Scientist: The target is peroxin-7 from green plants, and the binder is an antibody Fv.
Target sequence: MTIQAHAYEVLTADWCKYNDCLVATGSVDKSIKVWDLRRPDKEVLVLYGHGYAVRKVVFSPHAETILASCSYDMTVRLWDIAAPEDSQLRVWDHHTEFAVGLDFSSLSEGMLASTGWDEMTYFWNQRENAR
Starting design: VH: EVKLLESGGGLVQPGGSQKLSCAASGFSADLSRMSWVRQAPGKGLEWIGEIKPDSSSTNYTPSLKDKFIISRDNAKNTLYLQMSKVRSEDTALYYCARLTYQGLEYWGQGTTLTVSS VL: DIVMTQAAFSNPVTLGTSASISCRSSKSLLYNNGHNWLYWYLQKPGQSPQLLIYQASNRLSGVPDRFSSSGSGTDFTLRISRVEAEDVGVYYCAQRVTTTTTFGGGTKLEIK

Modelled complex:
Amino acid sequence: MTIQAHAYEVLTADWCKYNDCLVATGSVDKSIKVWDLRRPDKEVLVLYGHGYAVRKVVFSPHAETILASCSYDMTVRLWDIAAPEDSQLRVWDHHTEFAVGLDFSSLSEGMLASTGWDEMTYFWNQRENAR
Amino acid sequence: EVKLLESGGGLVQPGGSQKLSCAASGFSADLSRMSWVRQAPGKGLEWIGEIKPDSSSTNYTPSLKDKFIISRDNAKNTLYLQMSKVRSEDTALYYCARLTYQGLEYWGQGTTLTVSS
Amino acid sequence: DIVMTQAAFSNPVTLGTSASISCRSSKSLLYNNGHNWLYWYLQKPGQSPQLLIYQASNRLSGVPDRFSSSGSGTDFTLRISRVEAEDVGVYYCAQRVTTTTTFGGGTKLEIK
Repeated sequence: MTIQAHAYEVLTADWCKYNDCLVATGSVDKSIKVWDLRRPDKEVLVLYGHGYAVRKVVFSPHAETILASCSYDMTVRLWDIAAPEDSQLRVWDHHTEFAVGLDFSSLSEGMLASTGWDEMTYFWNQRENAR
Repeated sequence: EVKLLESGGGLVQPGGSQKLSCAASGFSADLSRMSWVRQAPGKGLEWIGEIKPDSSSTNYTPSLKDKFIISRDNAKNTLYLQMSKVRSEDTALYYCARLTYQGLEYWGQGTTLTVSS
Repeated sequence: DIVMTQAAFSNPVTLGTSASISCRSSKSLLYNNGHNWLYWYLQKPGQSPQLLIYQASNRLSGVPDRFSSSGSGTDFTLRISRVEAEDVGVYYCAQRVTTTTTFGGGTKLEIK
């Protein structure tokens, strides 16, 4: 099976941890797309918000509709694909250069790690950053 | 197999309080947004509200905001609906439902609350 | 607030013919990327609601292809070709553009 996911370079893909038909892709076109592989002819959702290339997307291991992204816009963002008008839940701008690495902890609910060209690695909880 | 089972309905006096439960099986309820929806006799569906997987926020139909409290106990895989100051118009069949990226995909059979006049 | 409007009854149909059910939204459900955040549910007599269509045009797995949905923005139509007896029930449209979900009043499908 082949999907032309974006019209520009596609830098990242990730499977939903709880639905093996659900895949997210991120691109130089600044967008994130979500795909249902059972109906692959059109994406089910496009997420806009990043100001530059989306370097990595990752689905949460603890909530089936939550994903995170990092970008050359130096931000990390949290998204809920079940809430289209309110899909962008959070923006973190702690990096001062490209944000390029990103993952959720599989054992600590809501914990994120990000890396960037600013030589920094950040660890934080998605829930606690509201303080 | 995903299953949702509502309970805790029955007869309640006007002005009273009630707590409904929804037991989930076949999935971990803490992975999904969960919703409560009610249906008065002979009427349509009314969305009450929803709770995020980590309980970080709840959203309600604005007219129902101060009447209902949705909560969850992830250790028991159970969703709750707390009601206060019930009135006769709260007589309804109460459903819980699991939200996926496709919508309210899984529904329980509902539990009936009857508020005597 | 988004108000979803449906007629309470469809025109009665003969088994094997087509039916159409309309839904109107007080605000556009077309959200910033060409997607319409409109959902269709069926409640058969004595049963819980079941989801049929998501994002205005996508059938859930297991929903027969005689169900289709069209429309964009504020006006949507669910079509059922070759209506069967099992299609009897109340059809609800719903929106999920905002942080809340709003159901229409429901349209009862009647068979002659």
Where does the antibody sit?

Colleague: Across strand residues such as V44, L45 and D80, and loops that include H62 to E64 and I81 to D86. H: and L: mark the antibody's heavy and light chains, each numbered sequentially, and target residues have no prefix. Every structure and binding change here is a computational prediction, not an observation.

Scientist: In what direction, if any, would L:N32R with L:Y54M move binding?

Colleague: Neither way; predicted binding stays about level. In CDR-L1, arginine only grazes Y48, as asparagine does. Framework L:Y54 brushes D36, R39 and V44, and methionine retains just the V44 contact. These marginal contacts seem to offer little to lose, and the starting design remains our working design.

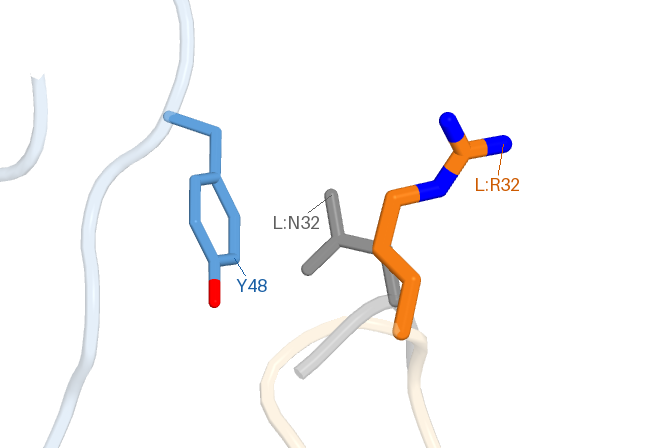
L:N32R beside Y48, with the old side chain gray, the new one orange and target residues blue. Here and below, any dashes link polar atoms that lie close in one sampled model; some don't hold up in repeat predictions, and the text doesn't count them.

Scientist: Would the H:L99E mutant lose grip on the target?

Colleague: No, its predicted grip is about the same. Leucine and glutamate both rest against A82 from CDR-H3, perhaps because either offers enough carbon for so small a partner. Elsewhere, H:D30 gains a salt bridge to R127 while H:L31 leaves Y18, H62 and E64. We keep leucine.

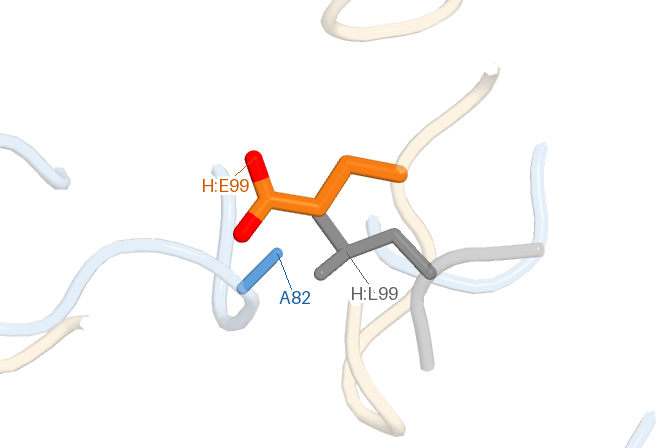
H:L99E next to A82.

Scientist: What verdict would you give H:Q102Y together with L:Y31H?

Colleague: Favourable; predicted binding goes up. In CDR-H3, glutamine only skims D36 and R38, whereas the longer tyrosine hydrogen-bonds to N19 and R38. In CDR-L1, histidine preserves the contact with P84 and hydrogen-bonds to E85, whose backbone the old tyrosine binds. This mutant cannot separate their contributions, and both enter the working design.

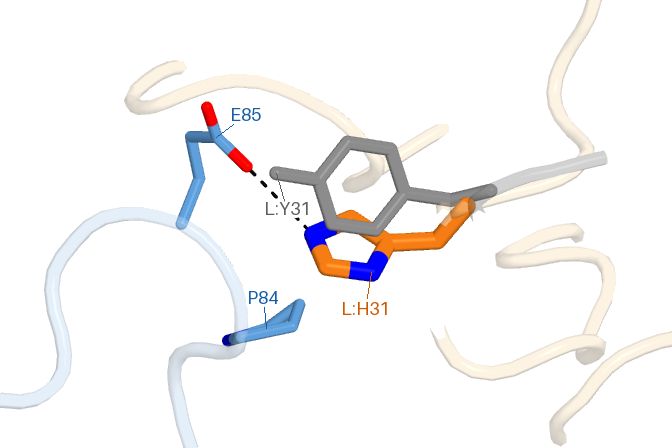
L:Y31H near P84 and E85, with the old binder laid onto the new pose.

Scientist: Does the H:R33T mutant bind less well than the working design?

Colleague: Yes, far less well in the prediction. This CDR-H1 arginine lies against D80 and A83, forms salt bridges with D80 and D86, and hydrogen-bonds to the D86 backbone. Short, neutral threonine makes no lasting contact, which suggests that this acidic patch needs reach and positive charge. Arginine stays.

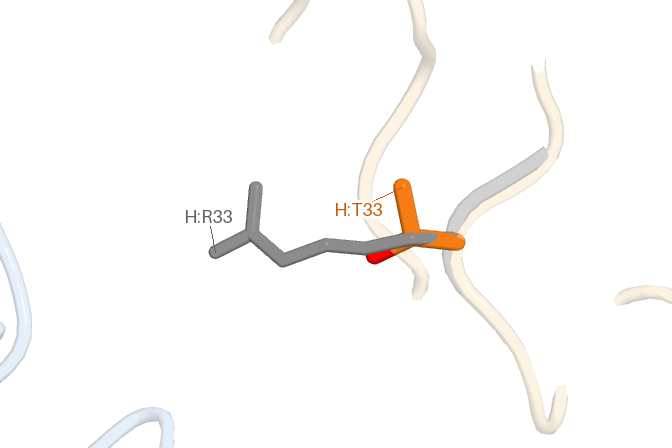
H:R33T, with the old binder laid onto the new pose and no target residue close enough to draw.

Scientist: How would you characterise the effect of H:R98L?

Colleague: Strongly unfavourable: predicted binding suffers badly. H:R98, at the base of CDR-H3, forms a salt bridge with E64 in the starting design but only just reaches it in the working design. With leucine, the model cannot place the antibody reliably. That faint contact hardly explains the loss; arginine may also support the loop's shape, and we retain it.

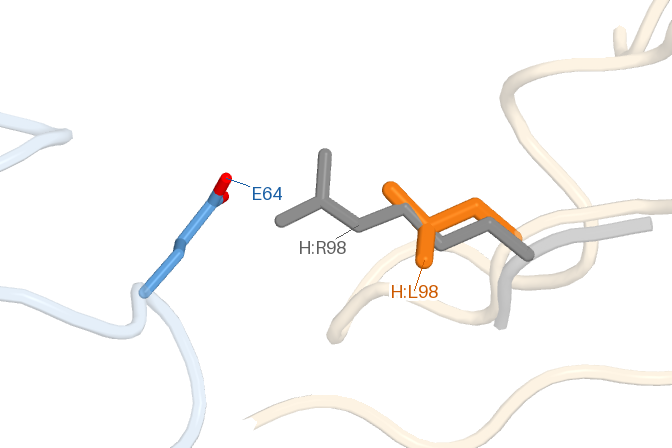
H:R98L near E64.

Scientist: Does the H:K52H mutant bind more tightly than the working design?

Colleague: No, it is predicted to bind less tightly. The CDR-H2 lysine lies along D86 and forms a salt bridge with it. Histidine, shorter and mostly uncharged, merely brushes D86 and L89. Losing the charge pair is the likely cost, so lysine stays.

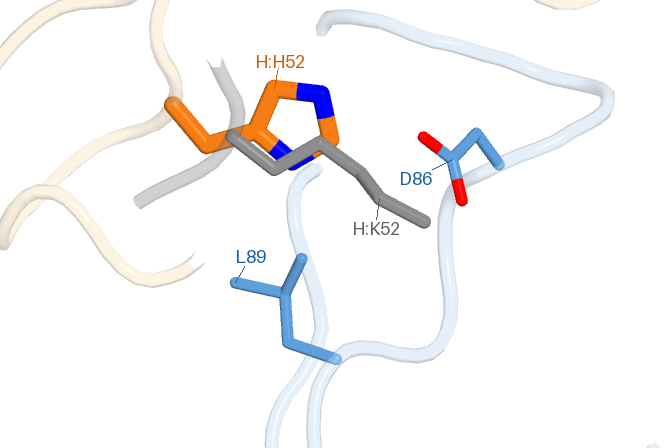
H:K52H beside D86 and L89.

Scientist: Which way, if any, would H:D54F move binding?

Colleague: Upward, the model predicts. In the working design, this CDR-H2 aspartate offers only a backbone hydrogen bond to R90. Phenylalanine keeps that and settles against A63, I66, Q126 and R127. The ring probably buries nonpolar surface that aspartate leaves unused, including the carbon stems of polar side chains. H:F54 joins the working design.

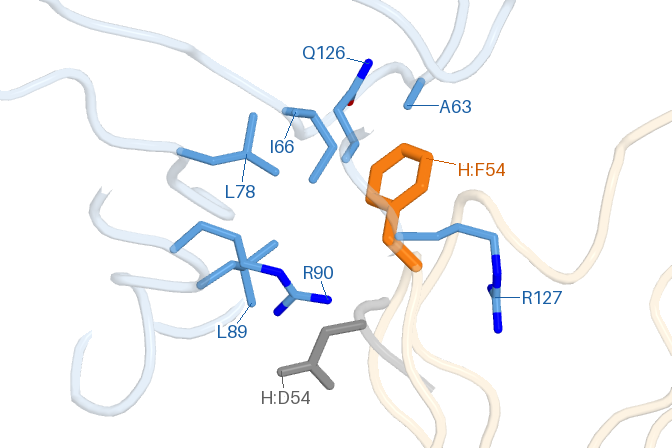
H:D54F among A63, I66, L78, L89, R90, Q126 and R127.

Scientist: Would a mutant with H:Y102W and L:H35Y lose grip?

Colleague: Yes, its grip is expected to loosen. Tryptophan leans on N19 without tyrosine's hydrogen bonds to N19 and R38. In CDR-L1, L:H35 touches V44 and hydrogen-bonds to the E43 backbone; tyrosine spreads over K42, E43 and V44 but drops that bond. Either trade could be responsible, and neither is adopted.

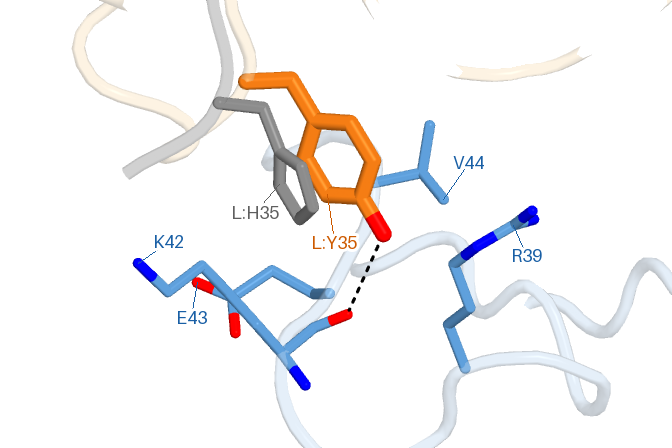
L:H35Y with R39, K42, E43 and V44.

Scientist: What is your verdict on H:Y102W alone?

Colleague: Unfavourable; predicted binding goes down. Again the hydrogen bonds give way to simple contact with N19, and L:Y54 loses its bond to R39. The larger ring may fit this polar corner poorly. It could account for the previous loss, leaving the effect of L:H35Y uncertain. We keep tyrosine.

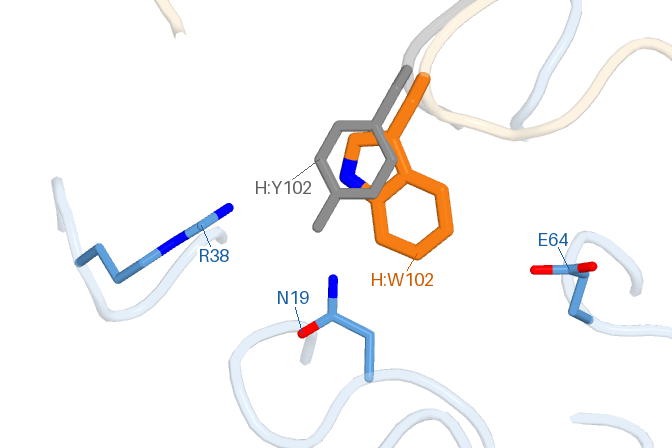
H:Y102W with N19, R38 and E64.

Scientist: Does H:L31Y combined with L:W37Y bind less well than the working design?

Colleague: No, about as well, by prediction. In CDR-H1, tyrosine keeps leucine's contacts with H62 and A63 and adds a hydrogen bond to E109. In CDR-L1, tyrosine touches P84 as tryptophan does and adds a bond to the V44 backbone. However, H:F54 loses R127 and L:N33 loses contact with V44. Gains and losses may cancel, and neither mutation is kept.

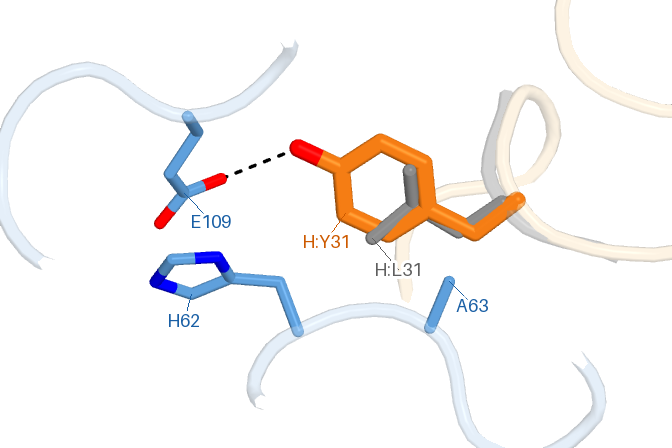
H:L31Y near H62, A63 and E109.

Scientist: How would you describe the effect of L:N33D?

Colleague: Unfavourable: modelled binding suffers. This CDR-L1 asparagine touches V44 and hydrogen-bonds to its backbone, while aspartate contacts V46 instead. Aspartate lacks the amide's hydrogen-bond donor and brings negative charge near E43, either of which could hurt. Asparagine stays.

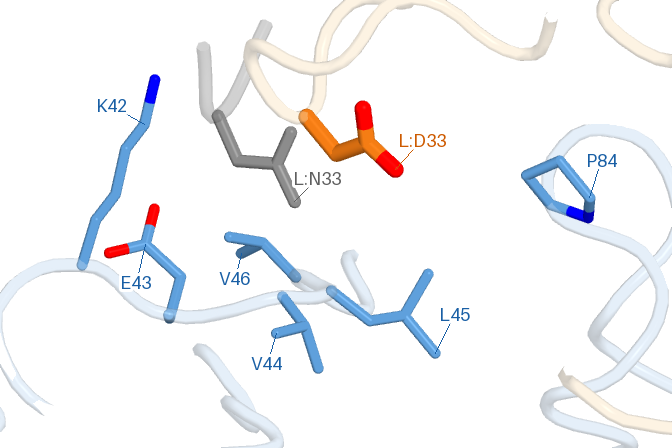
L:N33D beside the K42 to V46 stretch and P84.

Scientist: Does a mutant carrying H:L31I and H:P53R bind more tightly?

Colleague: No, it is predicted to bind far less tightly. H:L31 normally meets H62 and A63, and H:P53 in CDR-H2 rests against I66. The mutant has no dependable placement, so its contacts cannot be read. Branched isoleucine might fit badly, or replacing rigid proline with a long, charged residue might disrupt the loop. Both are set aside.

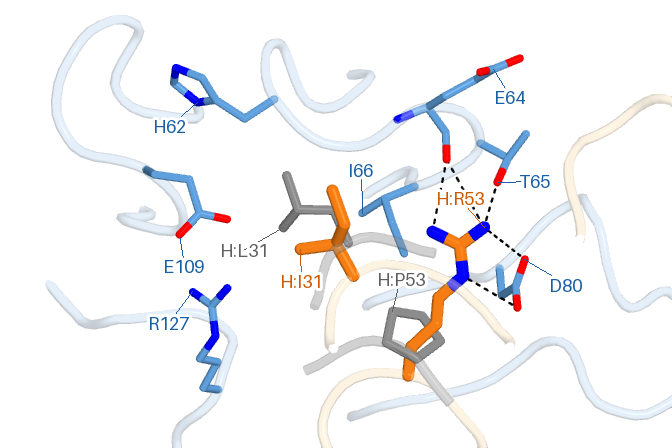
H:P53R and H:L31I with H62, E64, T65, I66, D80, E109 and R127.

Scientist: In what direction, if any, would H:R33S move binding?

Colleague: Downward, in the prediction. Serine just grazes D80 and gives up arginine's salt bridges to D80 and D86. The drop is smaller than with threonine, which the contacts do not clearly explain, but both point to a need for a long, positive side chain. Arginine remains.

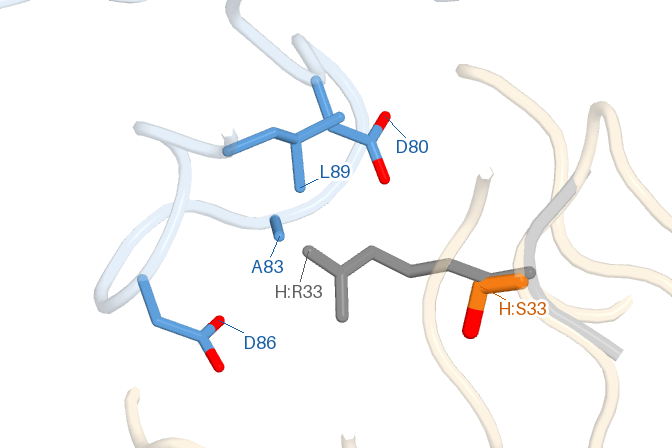
H:R33S near D80, A83, D86 and L89.

Scientist: Would reverting with H:Y102Q loosen the grip?

Colleague: No, the predicted grip is about unchanged. Glutamine gives up the hydrogen bonds to N19 and R38, but neighbouring H:Y101 picks up a bond to R38, possibly compensating. So those bonds look dispensable here, and their loss alone cannot explain tryptophan's result. It also hints that L:Y31H contributes to the earlier paired gain, though the background now differs. The working design keeps tyrosine.

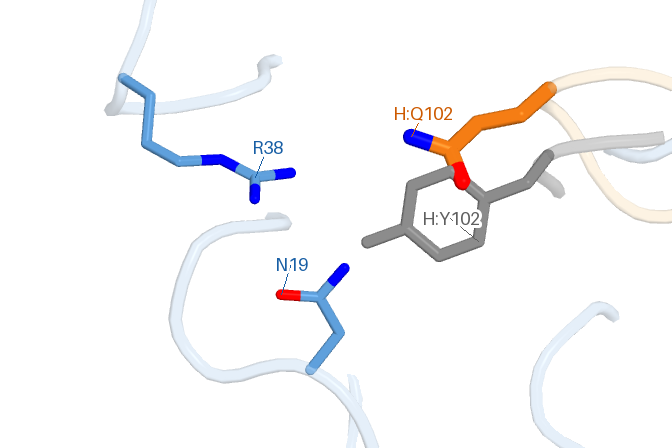
H:Y102Q beside N19 and R38.

Scientist: What verdict would you give L:H35N?

Colleague: Favourable; computed binding goes up. Histidine hydrogen-bonds to the E43 backbone and touches V44, while asparagine bonds to the V44 backbone, a role L:N33 gives up. L:H31 also gains contact with E85, and L:N32 with Y48. The smaller amide may let CDR-L1 sit better along this strand. It enters the working design.

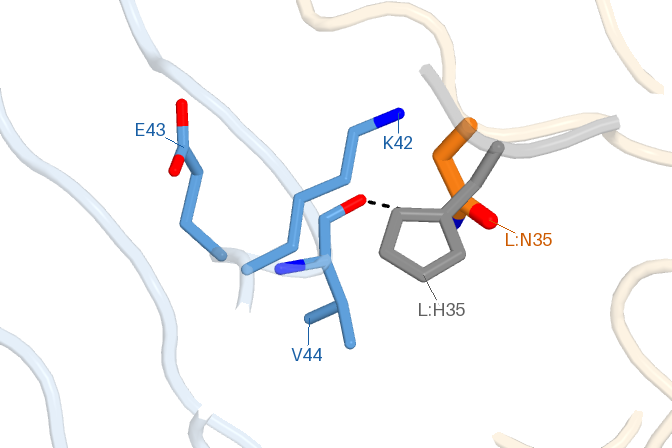
L:H35N alongside K42, E43 and V44.

Scientist: Does H:Y102P with L:W37Y bind less well than the working design?

Colleague: Yes, much less well, the model says. Proline holds no steady contact where tyrosine engages N19 and R38, and it may distort CDR-H3. L:Y37 keeps P84 and bonds to the V44 backbone, but lacks tryptophan's contact with L45. This pair alone cannot apportion the loss, and neither is carried forward.

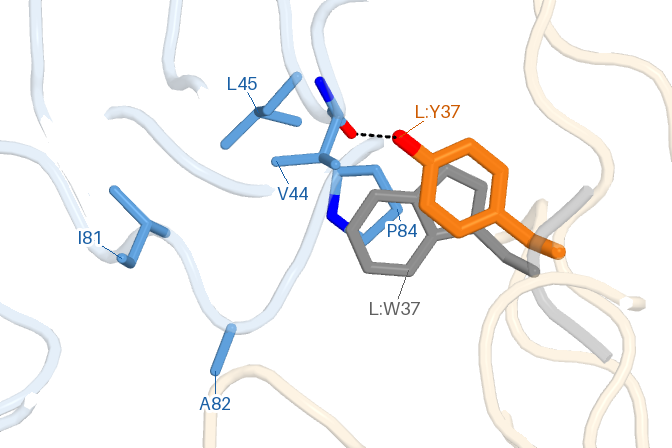
L:W37Y with V44, L45, I81, A82 and P84.

Scientist: And how would you characterise L:W37Y by itself?

Colleague: Unfavourable: predicted binding suffers, though less than with the proline, which probably adds its own harm. Again a hydrogen bond to V44 replaces contact with L45, and H:Y101 loses its bond to D36. Tryptophan's broader ring seems to suit this nonpolar patch. The earlier level result with H:L31Y could reflect compensation or the different background. Tryptophan stays.

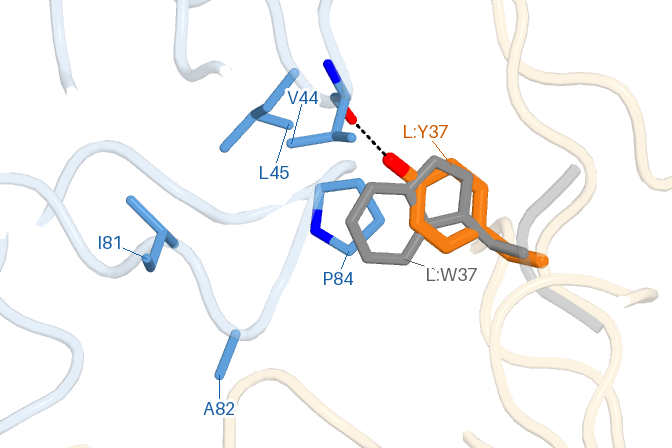
L:W37Y on its own, near V44, L45, I81, A82 and P84.

Scientist: Which design comes out best overall?

Colleague: The one carrying H:D54F, H:Q102Y, L:Y31H and L:H35N. It is predicted to bind far better than the start, with a confidently modelled interface.
Final design: VH: EVKLLESGGGLVQPGGSQKLSCAASGFSADLSRMSWVRQAPGKGLEWIGEIKPFSSSTNYTPSLKDKFIISRDNAKNTLYLQMSKVRSEDTALYYCARLTYYGLEYWGQGTTLTVSS VL: DIVMTQAAFSNPVTLGTSASISCRSSKSLLHNNGNNWLYWYLQKPGQSPQLLIYQASNRLSGVPDRFSSSGSGTDFTLRISRVEAEDVGVYYCAQRVTTTTTFGGGTKLEIK

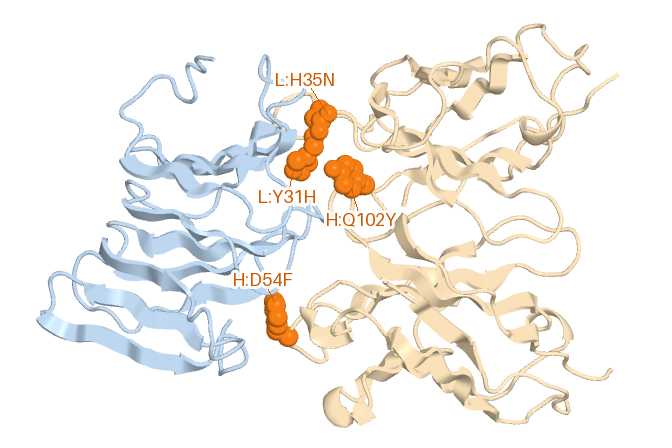
The final complex, with the target pale blue, the binder pale orange and side chains that differ from the start as orange spheres.

Scientist: So what does this target want from a binder?

Colleague: The predictions favour long, positive side chains facing its acidic residues: H:R33 at D80 and D86, H:K52 at D86, and H:R98 at E64. They favour aromatic rings on nonpolar surface, with H:F54 against I66, L78, Q126 and R127, and L:W37 across L45 and P84. Along the K42 to V44 backbone, they prefer small, neutral amides at L:N33 and L:N35. L:H31 sits against P84 and E85, although its benefit is never isolated, and H:102 accepts tyrosine or glutamine.

They argue against short or neutral replacements for those positive residues, aspartate at L:33, tyrosine alone at L:37, tryptophan and probably proline at H:102, and H:L31I combined with H:P53R. An extra hydrogen bond is no guarantee of better predicted binding, so weigh it against the contacts it displaces.